Designing a minibinder against a DUF86 protein

A helical surface that mixes exposed hydrophobic side chains with closely spaced acids and bases poses a double problem: a binder has to cover the oily parts while accommodating charges of both signs. The target here, a DUF86 domain-containing protein from Aurantimonadaceae, offers such a surface, and the starting design is a three-helix minibinder of 81 residues. All structures and binding outcomes below are computational estimates, and none has been measured.

Target sequence: MSPALGEEKLIDALIALHEAYLRCEQATEMTTLERLQVEPFSQLAISKGVEQVGEMSHRVLRKFPSFAAQYSTIPLRESFQLRNRISHGYETLDWNVIWRVATRSVPEFRRQLEPILREAGEDVP

Starting binder sequence: LRRDMSPEEAVKYFIELYDEFKRRRDDDDDDDDDDYEEADELDYEFMDFLMEGLRRGDIEKVYDAIARYIRKLIEILERRQ

A model of the two together, with the target as the first chain:
């Protein structure tokens, strides 16, 4: 059966989060860790990707706390905390950490999210 | 955004402006879904153009993506006054 209206708003927020994951991963395909250490435009692309993940994570966490509690292996709060670090400490970022988040953590979060979206009837990769 | 800016200068300018945008958005308790949708679409467009410029090694396209994004952020901020 179709979800109730509140569940539809949750699914929309999860679709947005999934899109943020995908775009962050796509950005990592455009550069390398070596370039990320020294190229401002690579830094901008990767940090923006990670920041968008944190923003969409925050929306899910605030609007749907029951979902966040149920699926706590997706670290929504930690993703938002990293977004805040990027916003307020950009010139002191450790790009090795950012790169690992974008290339290892984010794909794992996406892998956890996609079965949830498939169960809701969404066509995810 | 000026073409004679170095990449470091362009990114610094962007970050400072974007931080101001985020501070205003975070402080605004009456944001509605329409405001989020426009900002989200802007962010998606920005990421797409930025990634395409990086993929091609096309520095001009990257500058254009940054300038376009900044211009649209300013437009959104001015409408909410």

Each step makes substitutions in the current lead, initially the starting design, and is compared with it. Substituted residues always belong to the binder, and the target's residues are marked as such.

1. Glutamate goes in place of Lys22, and asparagine in place of Asp48. The lysine forms a salt bridge with target Glu51 and a hydrogen bond with target Ser87, but lies near the like charge of target Arg83; the aspartate pairs with target Arg23. Predicted binding is essentially unchanged, and the current lead stays. Glu22 pairs with target Arg83 but now faces target Glu51 and Glu55, while Asn48 makes no steady contact. Either charge at position 22 seems to meet both attraction and repulsion.

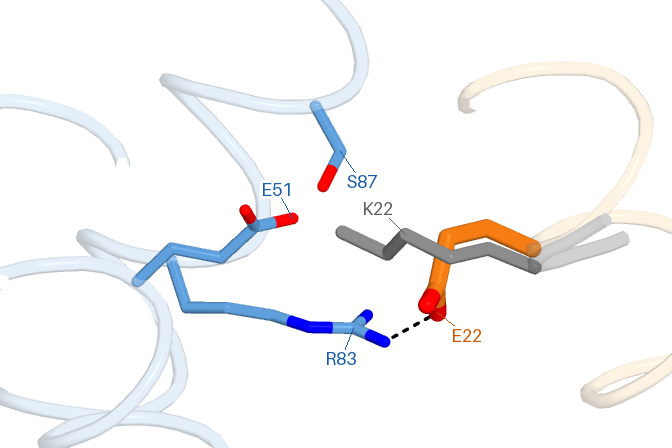
Glutamate in place of Lys22 near target Glu51, Arg83 and Ser87, with the old side chain gray, the new one orange and the target's residues blue. The close-ups each come from a single predicted structure, whose polar contacts are dashed; the description keeps to bonds found in a majority of the models.

2. Leucine is put in place of both Ile15 and Phe46, and phenylalanine in place of Val62. The original residues rest against target Tyr90, Lys48 and Phe41, respectively. The modelled interface deteriorates sharply, and all three are discarded. Each new side chain keeps the same partner, although binder Tyr69 loses its hydrogen bond to target Lys48. Altered packing between the binder's helices may be responsible, but no single substitution can be blamed.

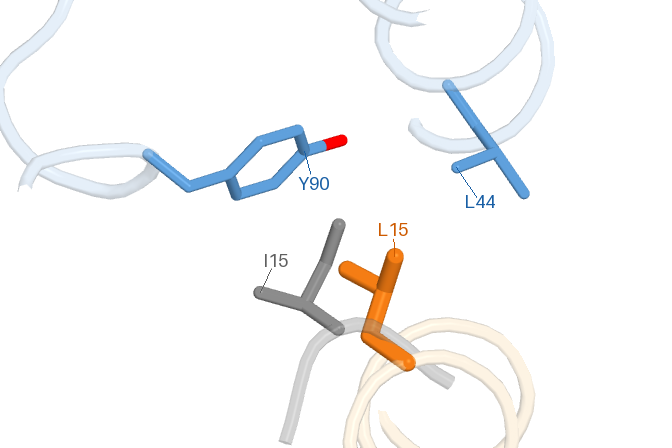
Leucine in place of Ile15, with target Leu44 and Tyr90.

3. This step puts leucine in place of Ile15, glutamate in place of Asp26 and serine in place of Tyr44. Ile15 touches target Tyr90, Asp26 pairs with target Arg83, and Tyr44 lies against target Glu19 and Arg23. The set is predicted to be tolerated, with no gain, and is not kept. Leu15 and Glu26 preserve the old contacts, and Ser44 hydrogen-bonds to target Arg23. Position 44 apparently does not need a ring, and suspicion for step 2 shifts toward positions 46 and 62.

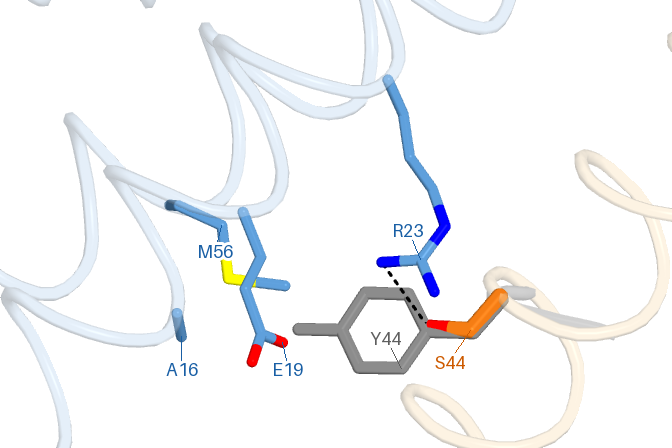
Serine in place of Tyr44, with target Ala16, Glu19, Arg23 and Met56.

4. Aspartate is tried in place of Tyr63, a third-helix residue that leans on target Phe41. Predicted binding is weaker, so the tyrosine stays. Asp63 finds no lasting partner, and binder Pro7 and Val11 also lose touch with target Phe41. A short, charged side chain is poor cover for an aromatic ring, and it probably loosens the surrounding hydrophobic cluster.

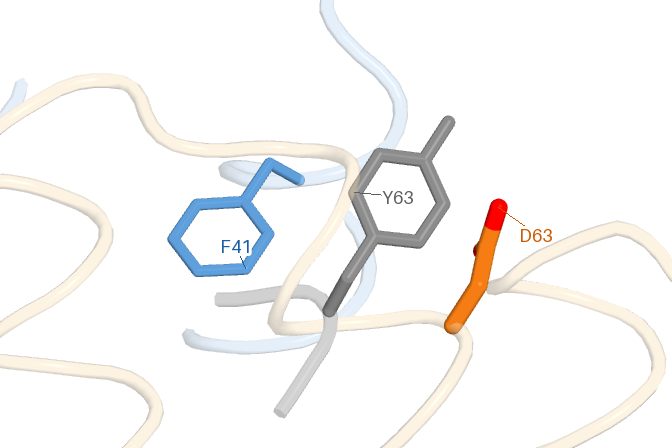
Aspartate in place of Tyr63, with target Phe41.

5. Phenylalanine goes in place of Ile66, which is nestled against target Phe41 and Leu44. The predicted effect is strongly negative, and the isoleucine is retained. Although it too is hydrophobic, Phe66 makes no consistent contact with the target. The likely lesson is that shape matters here: a rigid ring cannot settle where the compact, branched side chain fits.

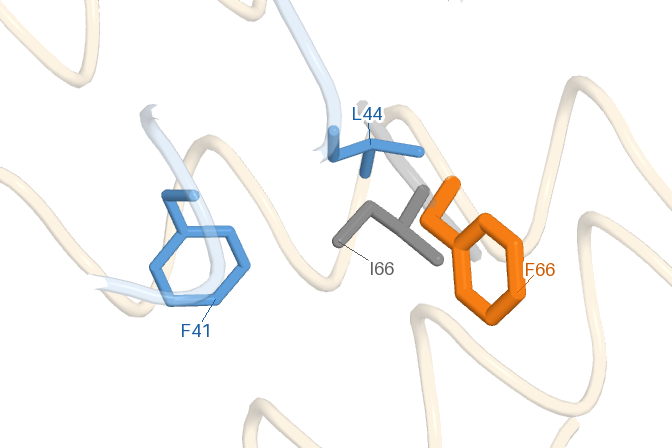
Phenylalanine in place of Ile66, with target Phe41 and Leu44.

6. Methionine goes in place of Lys22, glutamine in place of Asp40 and leucine in place of Met51. Lys22 sits between target Glu51 and Arg83, Asp40 pairs with target Arg59, and Met51 covers target Gln26, Ala27 and Met30. The modelled interface improves, and this design becomes the current lead. Met22 only grazes its charged neighbours, Gln40 rests on target Ala16, and Leu51 covers the same patch as before. Removing a charge from mixed surroundings may outweigh the lost salt bridges, though the credit belongs to the whole set.

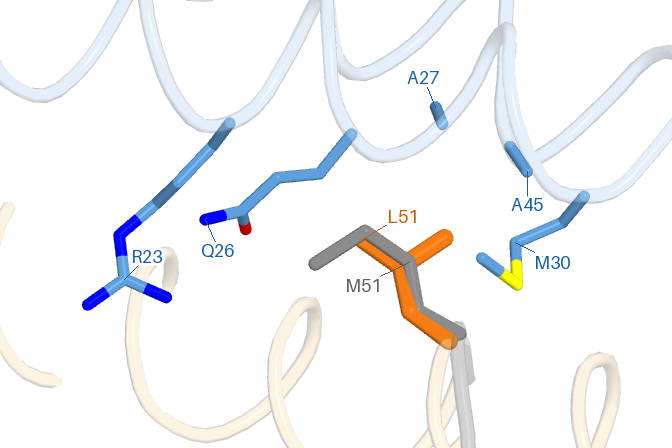
Leucine in place of Met51, with target Arg23, Gln26, Ala27, Met30 and Ala45.

7. Glycine is put in place of Asp19, which in the current lead hydrogen-bonds to target His88. The substitution is predicted to be damaging and is dropped. Gly19 merely brushes target Ser87. The missing hydrogen bond is one plausible cause, and glycine's flexibility may also destabilize the first helix.

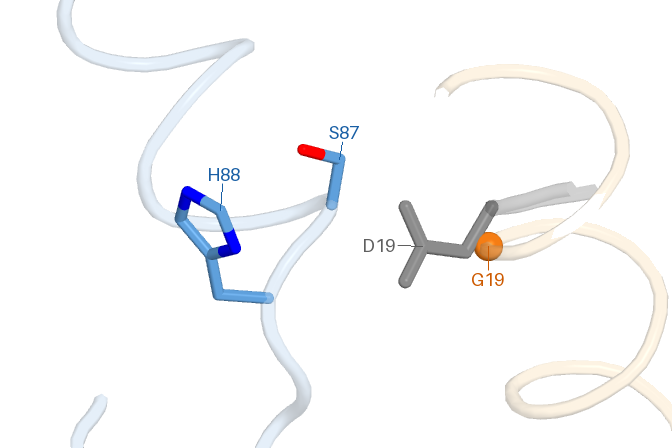
Glycine in place of Asp19, with target Ser87 and His88.

8. Tryptophan is tried in place of Asp43, which lies against target Lys48 and Gln52 and forms a salt bridge with the lysine. Predicted binding is much weaker, and the aspartate stays. The modelled complex has no reliable arrangement, so new contacts cannot be described. Presumably a bulky, uncharged ring both crowds this spot and deprives the lysine of its counter-charge.

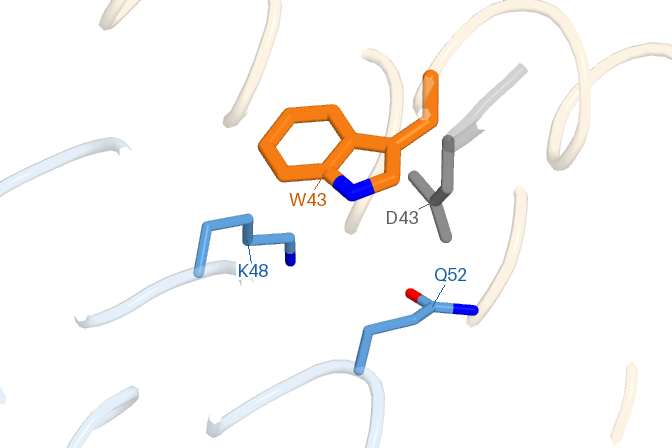
Tryptophan in place of Asp43, with target Lys48 and Gln52.

9. Here isoleucine goes in place of Val11, histidine in place of Arg23 and methionine in place of Leu51. Val11 touches target Pro40, Phe41, Leu44 and Tyr90; binder Arg23 touches target His88; and Leu51 covers target Gln26, Ala27 and Met30. Together they have a large negative predicted effect, and none is kept. His23 and Met51 retain their partners, but Ile11 loses target Leu44 and Tyr90. Since Met51 simply restores the starting residue, a poor fit at position 11 is a reasonable, unproven suspect.

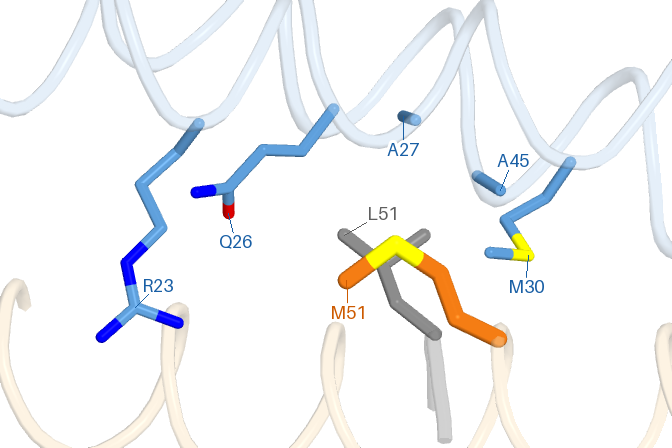
Methionine in place of Leu51, with target Arg23, Gln26, Ala27, Met30 and Ala45.

10. Tyrosine goes in place of Asp43, and tryptophan in place of Asp48. These aspartates form salt bridges with target Lys48 and Arg23, respectively. The modelled interface deteriorates severely, so both acids remain. Tyr43 hydrogen-bonds to the backbone of target Lys48 and Trp48 reaches target Gln26 and Met30, but the binder shifts, pulling its Pro7 and Val11 off target Pro40. The result fits step 8 in suggesting that position 43 rejects large rings, although Trp48 may contribute.

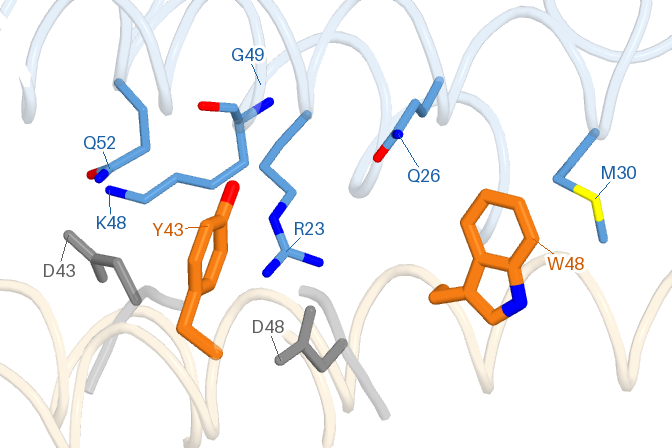
Tyrosine in place of Asp43 and tryptophan in place of Asp48, with target Arg23, Gln26, Met30, Lys48 and Gln52.

11. Histidine is put in place of Arg23, which touches target His88, and arginine in place of Tyr36, which rests on target Arg59. The predicted effect is neutral, and the current lead stands. His23 makes no steady contact and Arg36 approaches the like charge of target Arg62, while binder Gln40 gains a hydrogen bond to target Arg59. This edge seems forgiving, and His23 alone now looks an unlikely explanation for step 9.

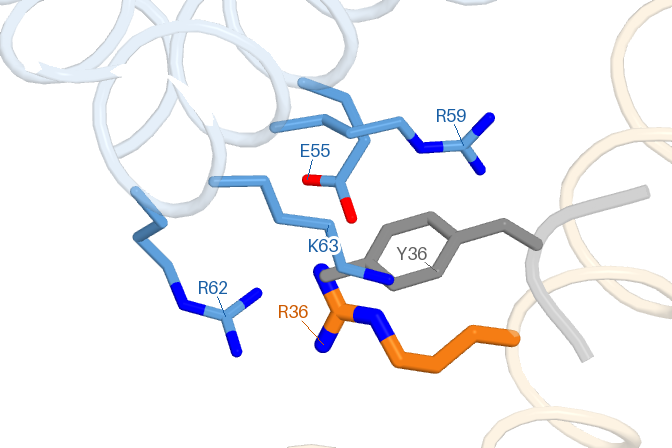
Arginine in place of Tyr36, with target Glu55, Arg59, Arg62 and Lys63.

12. Alanine goes in place of Arg25, which forms a salt bridge with target Glu55 while lying near target Arg83. The substitution is predicted to be highly damaging and is rejected. Ala25 holds no contact with the target, and the neighbouring salt bridge between binder Asp26 and target Arg83 also disappears. The arginine probably anchors this end of the first helix.

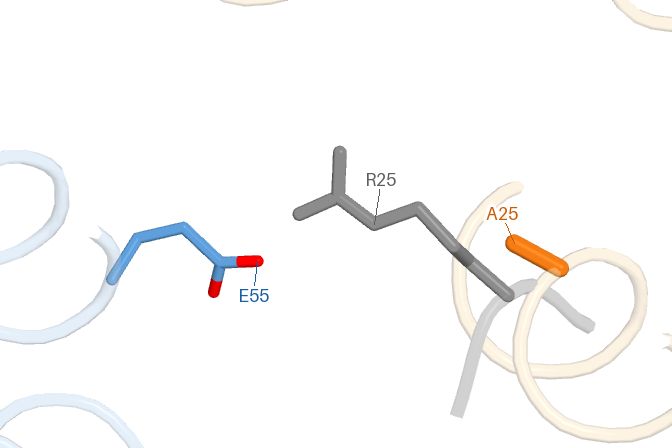
Alanine in place of Arg25, with target Glu55.

13. Asparagine is tried in place of Tyr44, which lies along target Glu19 and Arg23 and hydrogen-bonds to the backbone of target Ala16. Predicted binding is stronger, and Asn44 joins the current lead. It hydrogen-bonds to both target Glu19 and Arg23. An amide can donate to the acid and accept from the base, which may explain the gain; the serine in step 3 bonded only to the arginine.

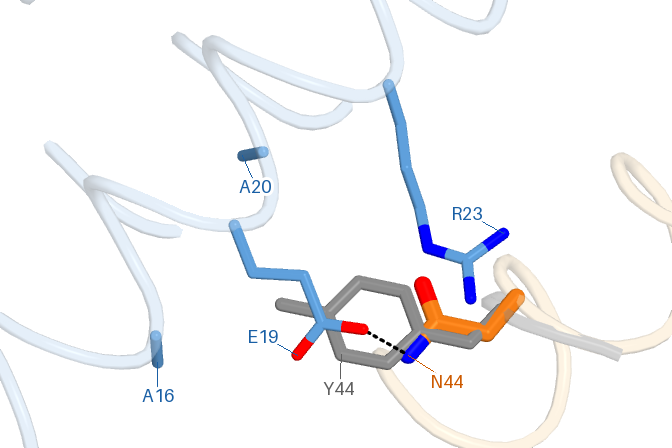
Asparagine in place of Tyr44, with target Ala16, Glu19, Ala20 and Arg23.

14. Asparagine goes in place of Tyr18, and phenylalanine in place of Leu51. The tyrosine hydrogen-bonds to target Lys48 and Glu51, and the leucine covers target Gln26, Ala27 and Met30. The pair is predicted to be advantageous, and both are carried forward. Asn18 preserves the hydrogen bonds with less bulk, while Phe51 extends its coverage to target Ala45. Fuller hydrophobic packing, a neater polar fit or both could account for the gain.

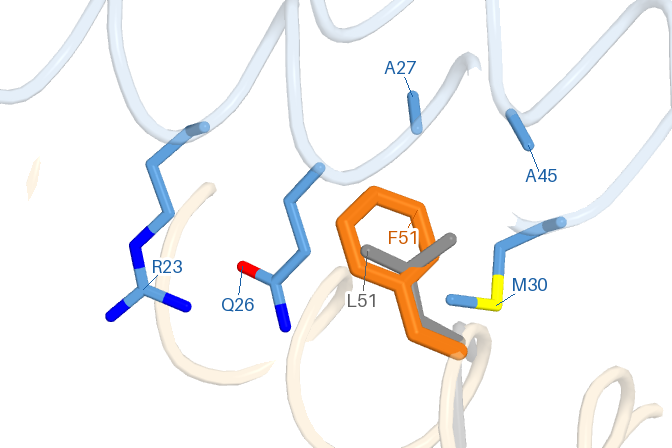
Phenylalanine in place of Leu51, with target Arg23, Gln26, Ala27, Met30 and Ala45.

15. Arginine is put in place of Asp29, a loop residue in only glancing contact with target Arg62. The modelled interface is neither better nor worse, and the aspartate stays. Arg29 brings a positive charge near that target arginine, but an exposed loop can probably let water screen the repulsion.

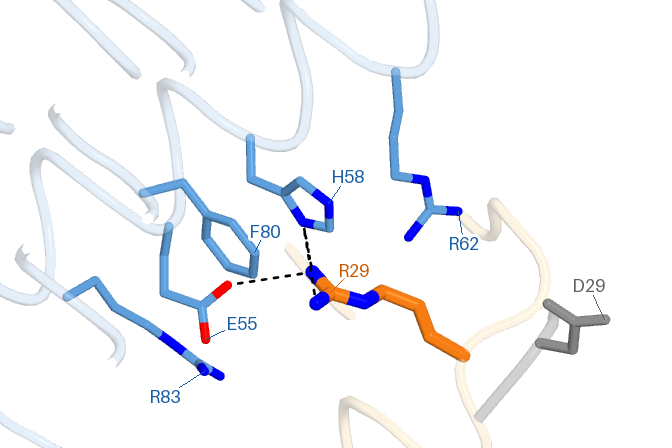
Arginine in place of Asp29, with target Glu55, His58, Arg62, Phe80 and Arg83.

16. Valine goes in place of Glu37, which forms a salt bridge with target Arg59. Predicted binding hardly changes, and the substitution is not adopted. Val37 scarcely reaches the arginine. This salt bridge appears to contribute little, perhaps because it is open to solvent.

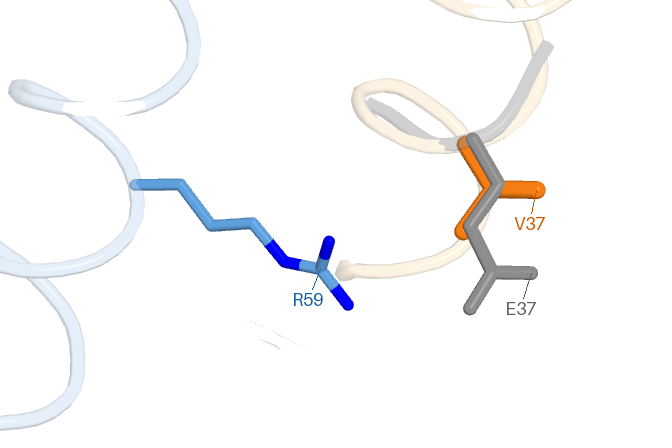
Valine in place of Glu37, with target Arg59.

17. Tyrosine is tried in place of Phe14, which rests on target Leu44 and Lys48, and glutamine in place of Ile15, which rests on target Tyr90. The pair is predicted to be tolerated without benefit, leaving the current lead as it is. Tyr14 hydrogen-bonds to target Lys48 and Gln15 still meets target Tyr90, but binder Asp19 and Arg23 lose contact with target His88. The gains and losses may cancel.

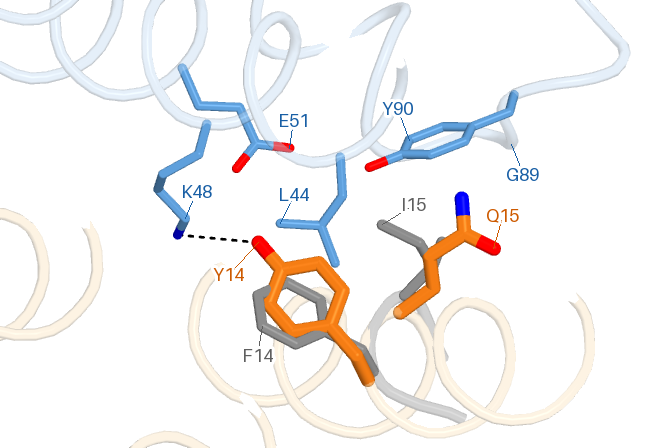
Tyrosine in place of Phe14 and glutamine in place of Ile15, with target Leu44, Lys48, Glu51 and Tyr90.

The best design overall comes from step 14 and carries Asn18, Met22, Gln40, Asn44 and Phe51. Its predicted binding is much stronger than that of the starting design, and its interface is modelled with confidence.

Final binder sequence: LRRDMSPEEAVKYFIELNDEFMRRRDDDDDDDDDDYEEAQELDNEFMDFLFEGLRRGDIEKVYDAIARYIRKLIEILERRQ

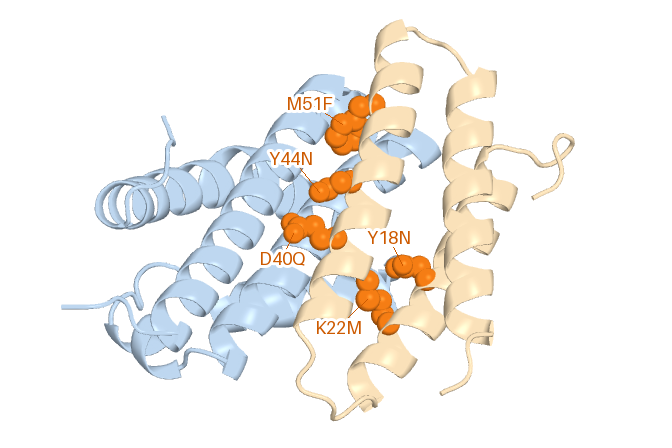
The final complex, with the target pale blue, the binder pale orange and the side chains that differ from the start as orange spheres.

For this target, the predictions favor closely fitted hydrophobic cover over its Pro40, Phe41 and Leu44, supplied by binder Val11, Phe46, Val62, Tyr63 and Ile66 with their neighbours. They disfavor a charge at binder position 63 and a ring at 66 and, less certainly, enlarging 11 or 62 or shrinking 46. The patch formed by target Ala27, Met30 and Ala45 accommodates a large hydrophobic residue such as binder Phe51.

In the polar region, the predictions favor keeping binder Arg25 against target Glu55, binder Asp43 against target Lys48, and binder Asp19 against target His88. Shortening 25 to alanine, putting glycine at 19 and placing bulky aromatics at 43 all weaken modelled binding. Where the target's acids and bases sit side by side, the predictions lean toward neutral binder residues, most clearly Asn44 and, with shared credit, Asn18 and Met22. Charges at binder positions 29 and 37 appear to matter little, so a salt bridge's predicted value depends on where it sits.